Researcher: A tryptophan on a helix of arsenite methyltransferase, our target, lies against the middle helix of a 68-residue minibinder.

The target sequence is: MSLCSSAIEKSCSTKTYEDVKDYYGKQLGNTKDLKTSACAAPSKPLPTHLKDALDNIHEDISSRYYGCGLSVPESLENCIMLDLGSGSGRDCYMLSKLVGQKGHVTGIDMTDEQLELSRQYIDFHTEKFGFQQPNVEFIKGYIEDLKAANIKDNRYDVIISNCVINLSPDKKAVLREAYRVLKDGGEIYFSDMYINKALPAELKENKLLWGEGIGGALTWKELFHIAAEIGFCTPRLVTARYITVNEELKNIVGDRKFVSATFRLFKVPQDAVKVKSQAVYNGGITGYEDKLEFDANFTFKVGEAVEVDQELGRILKRSRFADKFSLQEAEKMPCSESSHPIKETIGDPFEFAEAESNGAQSSCSGDNFEGGRCS

The starting binder is: MSKEEEFERQMREFKAELYEIFRKYPDDSPENEEFRREVYKLQYSFFRRTQPNDPFEFFERLFRFLFR

Modelled complex:
Amino acid sequence: MSLCSSAIEKSCSTKTYEDVKDYYGKQLGNTKDLKTSACAAPSKPLPTHLKDALDNIHEDISSRYYGCGLSVPESLENCIMLDLGSGSGRDCYMLSKLVGQKGHVTGIDMTDEQLELSRQYIDFHTEKFGFQQPNVEFIKGYIEDLKAANIKDNRYDVIISNCVINLSPDKKAVLREAYRVLKDGGEIYFSDMYINKALPAELKENKLLWGEGIGGALTWKELFHIAAEIGFCTPRLVTARYITVNEELKNIVGDRKFVSATFRLFKVPQDAVKVKSQAVYNGGITGYEDKLEFDANFTFKVGEAVEVDQELGRILKRSRFADKFSLQEAEKMPCSESSHPIKETIGDPFEFAEAESNGAQSSCSGDNFEGGRCS
Amino acid sequence: MSKEEEFERQMREFKAELYEIFRKYPDDSPENEEFRREVYKLQYSFFRRTQPNDPFEFFERLFRFLFR
């Protein structure tokens, strides 16, 4: 109940109420805040097939924000998908288009208001996409307890979630439920916020920090531990970017940093080969015919042999990506000879975000507006 | 109304509703399941009202108003 300590708990509680009532006495910050929040260039443009899908979403649910678009995983034709926290259904209808008539999308949401909104447009999108019957449904439930929503084991090829797992008071339960309902070879692909260093227990328990959504922030190491405990493969970082921390929050959390990061977590049987493989992408994924940027560490250009470790080889062989790759296991090496080194991987989203910042500053495009230039 | 102005309006509404929850549960611990469930529902409702297209953009806008 205090910003600094529990010793001023009562005073902090009173201040919190006043702060809530006067949120907008001070305007949103100057141009520095706008610049850092601008979606001036997403990390990459939306592939054409995603843009086309979004363009066909009903305007009542699709056009309320400037957006770089939703980042979704690849190779979705005929997939059975679940969206954790479906909201207005925008993402579910985009996915409905992408999976096609033979696929299916379930959106789960805990609020009647969102379900009422999303369900209104089922027939519109069914007709718009040229489907003979709906391939999308919206059910009421909590993402922490999919069993209570009558969702069975081993149902989904892909689960997506954007920004909602962070809000849950029981993130382990969310990921445990995701694992239960995923088919073997499936994945959860999700974007959320992470803190680089854990908050002290007293700050995590702080009513104000909880109320504003910060007290529950995970470190990336906590995510990796939870995933391993449940049985997912090692989380694979797709991308990450620093979130600008305002002065008021700095006074509370100190020099801690935050990122928005996208991870993919695969559920793959443990019976796979224990040796390195050479993987060759065949270009068979819609929208990615030239190359597939699978995660922060692996880009598969069509026809190019890429060495992958045992875990990635298992993922590619046992997932929906299996028919998009040719995999050849390396011969066992003599005991005195080492083979090709496994590519070092970046799993730390803060390391990734920092490297992107340093790379931009050290290149010819490293334009410091005060004095930097690129010749 | 600009997207930034609409987000600010929604943030004001969210914080006003959060204030009412704080009044309902003064001086309780985070172990109060009713308080946490109420806050979770409100936070989720706020997120859904903003209908973000991009998680990074959402967090950038959110972080401008935290504790302000």

Modeller: Every structure and outcome here is computed rather than measured, so the effects are plausible but unverified. Each trial is compared with the parent, the best design so far.

Researcher: Would Tyr25 to Asp, in the binder's first loop, be preferred over the parent?

Modeller: No, neither is predicted to bind better. Tyr25 hydrogen bonds through its backbone to target Lys207, which aspartate only grazes. A new bond from binder Tyr19 to target Glu212 may compensate. The parent stays.

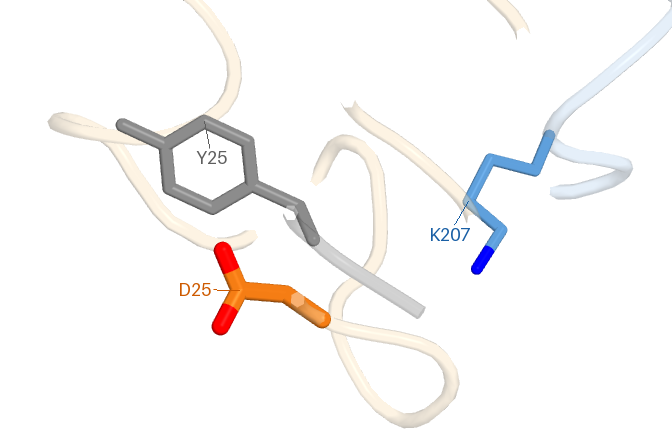
Tyr25 to Asp beside target Lys207, with the old side chain gray, the new one orange and target residues blue. In every panel, a dashed line is a polar contact in that particular model; the text follows the consensus of the predictions, so the two can differ.

Researcher: Is binding worse or better with Phe65 to Ile, in helix 3?

Modeller: Worse, in the prediction. Phenylalanine only brushes target Glu212 and Asn246, while isoleucine rests against target Leu34. That added contact doesn't explain the decline. Phe65 stays.

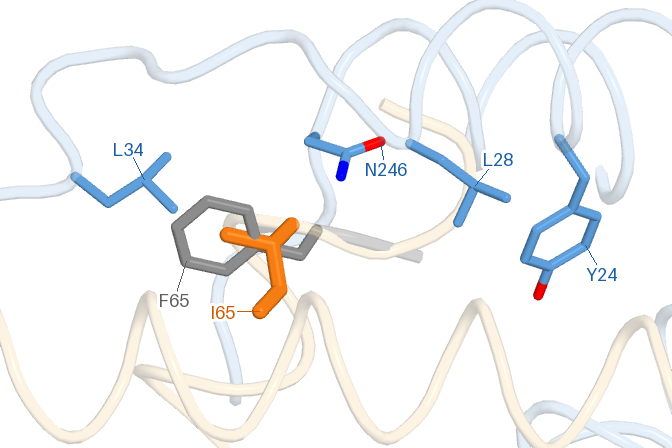
Phe65 to Ile, with target Tyr24, Leu28, Leu34 and Asn246.

Researcher: Does Phe56 to Met, also in helix 3, bind less or more avidly?

Modeller: Less avidly, as modelled, so it is dropped. The ring lies against target Arg241 and Ser260, but methionine keeps only Arg241. A flexible chain probably covers this surface less well than a flat ring.

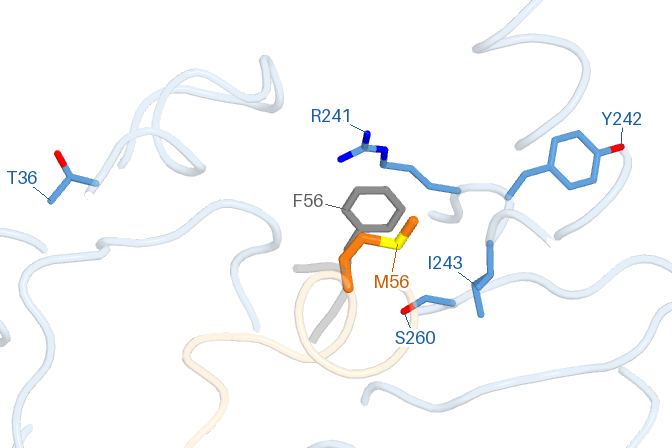
Phe56 to Met, with target Arg241, Ile243 and Ser260.

Researcher: Is Gln10 to Met in helix 1, with Thr50 to Leu in helix 2, a favourable change?

Modeller: It is predicted to be neutral, and neither is kept. Position 10 has no lasting target contact either way, and position 50 goes from none to skimming target Tyr66. The added hydrophobic surface apparently finds little to cover.

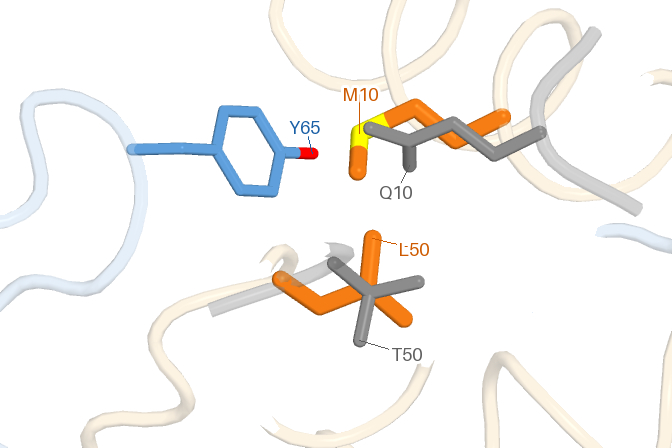
Thr50 to Leu and Gln10 to Met, with target Tyr65.

Researcher: How does Gln51 to Glu in the second loop, with Glu60 to Arg in helix 3, stack up?

Modeller: Far behind the parent in predicted binding, and in a different pose. Position 51 trades target Tyr65 for target Arg64. Glu60 hydrogen bonds to both the backbone and side chain of target Thr244, whereas arginine keeps only the backbone bond. Losing the carboxylate may matter, but neither mutation is isolated. Both are dropped.

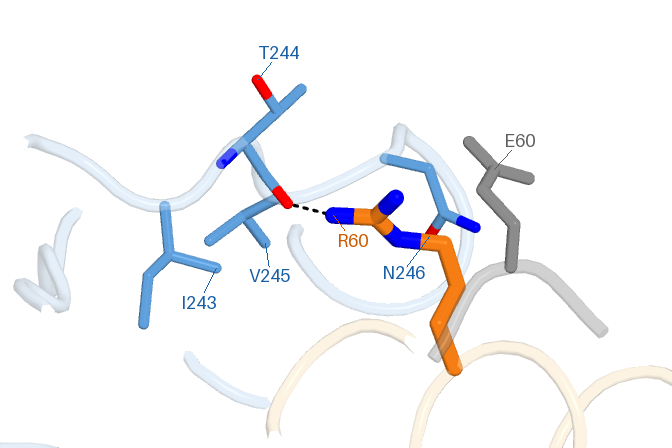
Glu60 to Arg near target Thr244 and Asn246, with the old binder laid onto the new pose.

Researcher: Would Tyr44 to Lys in helix 2, with Phe59 to Tyr in helix 3, be preferred?

Modeller: No, the parent is predicted to bind far better and stays. Tyr44 nestles among target Gly85, Met110, Val164 and Leu167 and hydrogen bonds to Asp109. Binder Phe59 sits against target Cys163, Met193 and Ile243. The variant cannot be placed reliably, so its contacts are unknown. Burying either a charge or a hydroxyl could be costly.

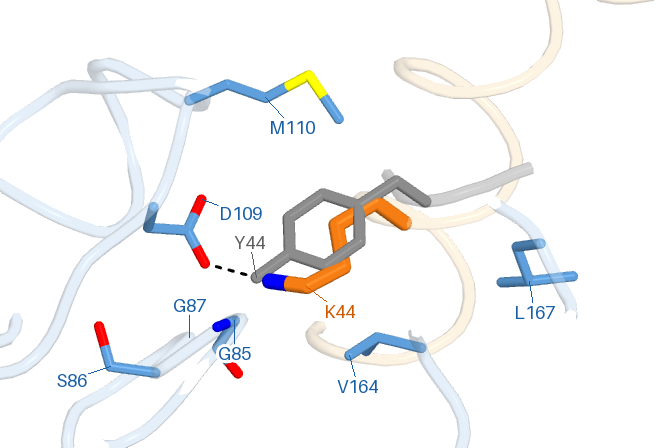
Tyr44 to Lys, with target Asp109, Met110, Val164 and Leu167.

Researcher: Is binding worse or better with Tyr40 to His, in helix 2?

Modeller: Neither; predicted binding is about the same. Both rings touch target Met110, Leu167, Ser168 and Pro169. Histidine gives up the hydrogen bond to target Glu144 for one to the Leu167 backbone, so a smaller polar ring seems adequate. Tyr40 stays.

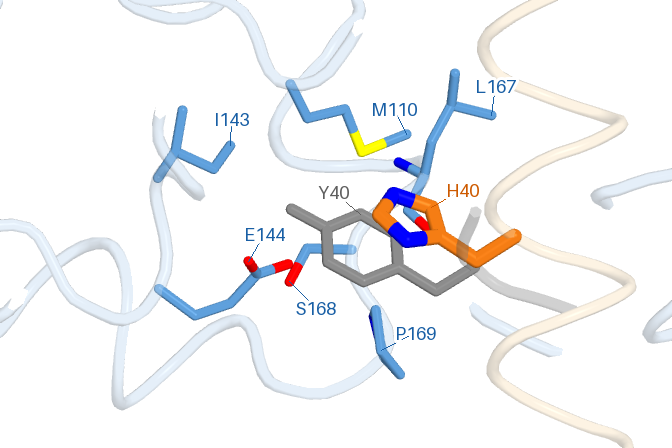
Tyr40 to His, with target Met110, Glu144, Leu167 and Pro169.

Researcher: With Glu57 to Arg and Phe65 to Tyr, both in helix 3, does it bind less or more avidly?

Modeller: Less avidly, by the prediction. Position 57 loses its faint touch on target Tyr66 and Gly67, and position 65 still only grazes target Asn246. Farther off, binder Tyr25 and Phe35 lose contacts with target Lys207, so the cost may be indirect. Neither mutation is kept.

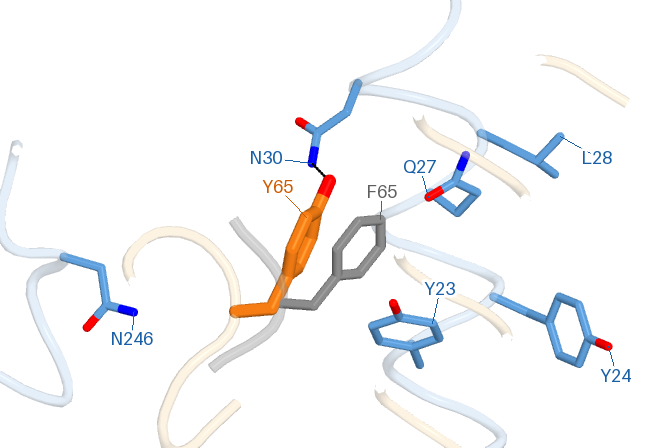
Phe65 to Tyr, with target Tyr23, Tyr24, Leu28 and Asn246.

Researcher: Is Glu31 to Leu, in the first loop, favourable?

Modeller: Yes, it is predicted to favour binding and becomes the parent. Glutamate has no settled contact, while leucine lies against target Glu205. It probably helps by removing a like charge near that acid and offering a nonpolar surface to its carbon chain.

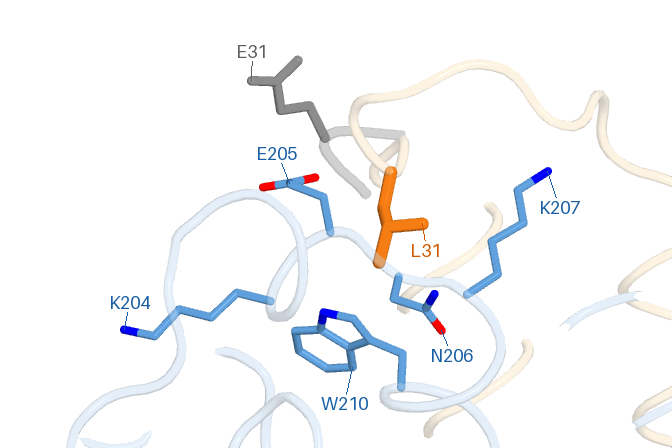
Glu31 to Leu near target Glu205, Lys207 and Trp210, with the old binder laid onto the new pose.

Researcher: How does Phe67 to Tyr, in the binder's tail, compare with this parent?

Modeller: Roughly level in modelled binding. Either ring sits among target Leu208, Leu209, Leu249 and Ile252. Tyrosine loses contact with target Glu248 and bonds through its backbone to Glu212. The shared ring seems to do the work, and Phe67 stays.

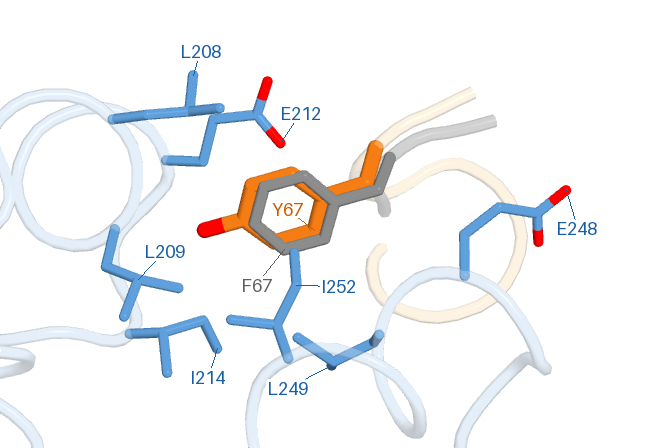
Phe67 to Tyr, with target Leu208, Leu209, Glu212, Leu249 and Ile252.

Researcher: Would Phe56 to Gly be preferred?

Modeller: No, the parent is expected to bind better and is retained. The backbone hydrogen bond to target Ser260 survives, but the packing against Arg241 and Ser260 goes. As with methionine, the missing ring is a likely cause, and glycine may also loosen helix 3.

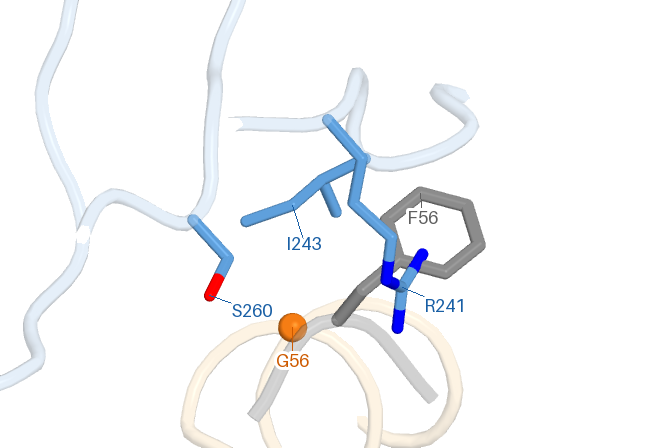
Phe56 to Gly near target Arg241, Ile243 and Ser260, with the old binder laid onto the new pose.

Researcher: Is binding worse or better with Lys15 to Met and Tyr19 to Phe, in helix 1?

Modeller: Worse, as computed, so both are dropped. Position 19 still meets target Lys21 and Tyr24. Position 15 keeps target Tyr24 but loses its salt bridge to Glu212. That lost charge pairing is a plausible cause, though it isn't tested alone.

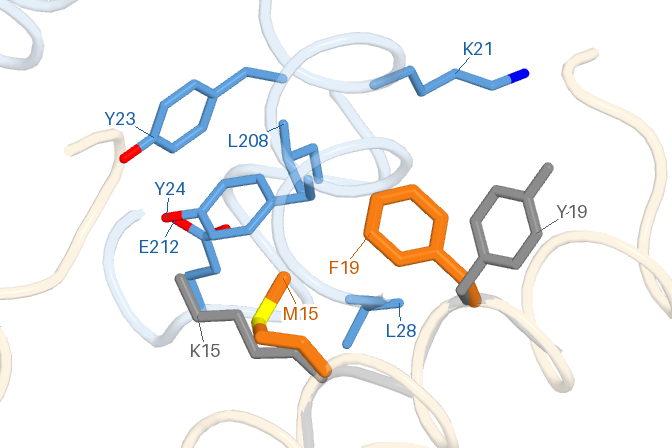
Tyr19 to Phe and Lys15 to Met, with target Lys21, Tyr24 and Glu212.

Researcher: With Phe22 to Val in helix 1 and Phe58 to Tyr in helix 3, does it bind less or more avidly?

Modeller: More avidly, the prediction says, and both join Leu31 in the parent. Valine keeps target Lys207 and Leu208 but releases Val20, while either ring at 58 touches target Cys163. Binder Phe35, Arg36 and Val39 gain contacts with target Trp210, Pro169 and Gly211, respectively. Helix 2 may seat better, but neither mutation can take sole credit.

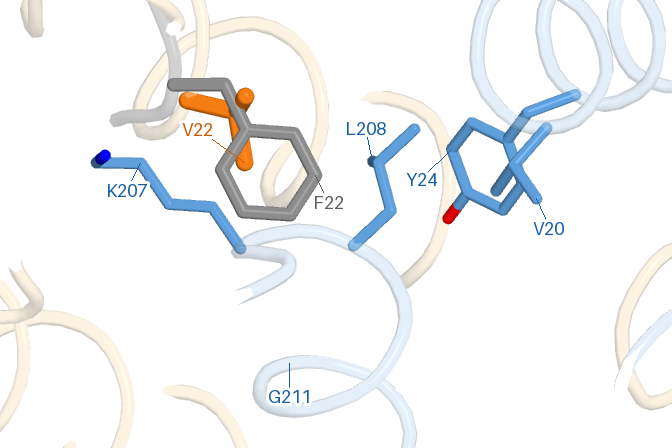
Phe22 to Val, with target Val20, Lys207, Leu208 and Gly211.

Researcher: Is Glu8 to Arg in helix 1, with Gln51 to Phe in the second loop, favourable?

Modeller: Neutral for predicted binding, so neither is carried forward. Glutamate skims target Leu34, whereas arginine lies against it and bonds to its backbone. Position 51 goes from no stable contact to touching target Asn162. The contacts don't explain why these gains bring no benefit.

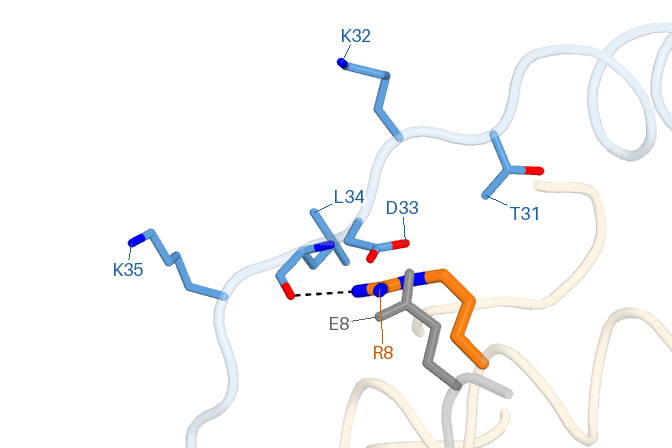
Glu8 to Arg, with target Asp33, Leu34 and Lys35.

Researcher: How does Pro55 to Asn with Glu60 to Trp, both in helix 3, stack up?

Modeller: Far behind in computed binding, and the pose shifts. Proline fits against target Asn162, Cys163 and Ser191, while asparagine keeps only Cys163. Tryptophan loses the hydrogen bonds to target Thr244 and finds no steady partner. Either loss could unseat the helix, and the parent stays.

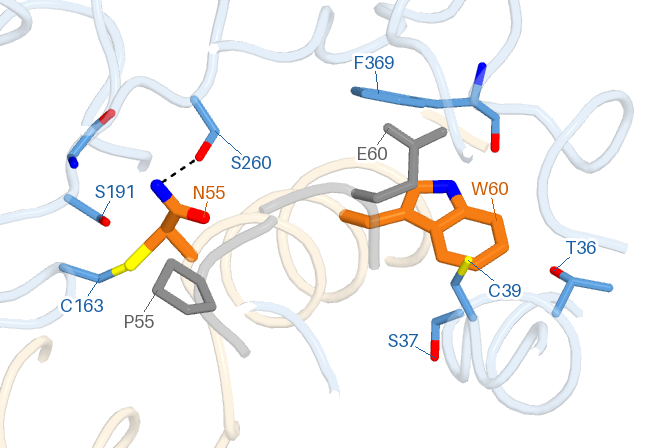
Pro55 to Asn and Glu60 to Trp, with target Cys163, Ser191 and Ser260.

Researcher: Would Phe14 to Leu with Lys15 to Glu, in helix 1, be preferred?

Modeller: No, the parent is predicted to bind far better. Position 14 loses its light touch on target Gly211 and Glu212. Lys15 only brushes target Tyr24, Leu28 and Glu212 in this parent; glutamate leans on Tyr24 and bonds to target Tyr23. Meanwhile, binder Gln43, Arg64 and Phe67 lose hydrogen bonds to the target. Repulsion from Glu212 may contribute, though the mutations aren't separated.

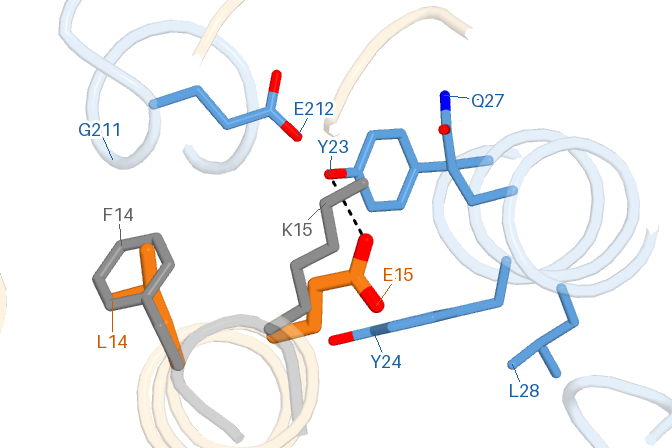
Lys15 to Glu and Phe14 to Leu, with target Tyr23, Tyr24, Gly211 and Glu212.

Researcher: Which design is best overall?

Modeller: The one carrying Glu31 to Leu, Phe22 to Val and Phe58 to Tyr. It is predicted to bind far better than the start, with a confidently modelled interface.

Its sequence is: MSKEEEFERQMREFKAELYEIVRKYPDDSPLNEEFRREVYKLQYSFFRRTQPNDPFEYFERLFRFLFR

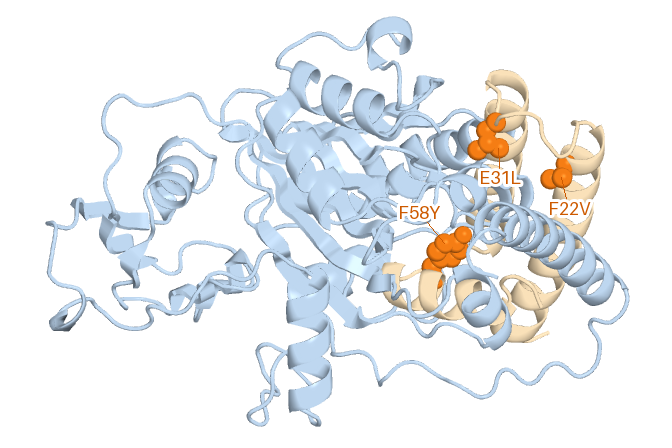
The final complex, with the target pale blue, the binder pale orange and side chains that differ from the start as orange spheres.

Researcher: What does this target want from a binder?

Modeller: The predictions favour aromatic rings on its hydrophobic patches, flanked by hydrogen bonds. In helix 2, binder Tyr40 and Tyr44 cover target Met110 and Leu167 while bonding to acids. Binder Phe35, Arg36 and Val39 surround target Trp210, and binder Gln43 bonds to its backbone. Further along, binder Phe59 and Phe63 cover target Met193 and Ile243, and binder Phe67 sits among leucines. Several of these roles rest on contacts alone. Histidine is tolerated at binder position 40 and tyrosine at 67, while 56 prefers its ring and 65 its phenylalanine. Leucine is favoured at 31, as is Val22 paired with Tyr58.

On the evidence of paired mutations, the predictions argue against removing the positive charge at binder position 15, replacing Pro55 or Glu60, or adding charge or polarity at 44 and 59. Extra contacts at the rim do not reliably improve predicted binding.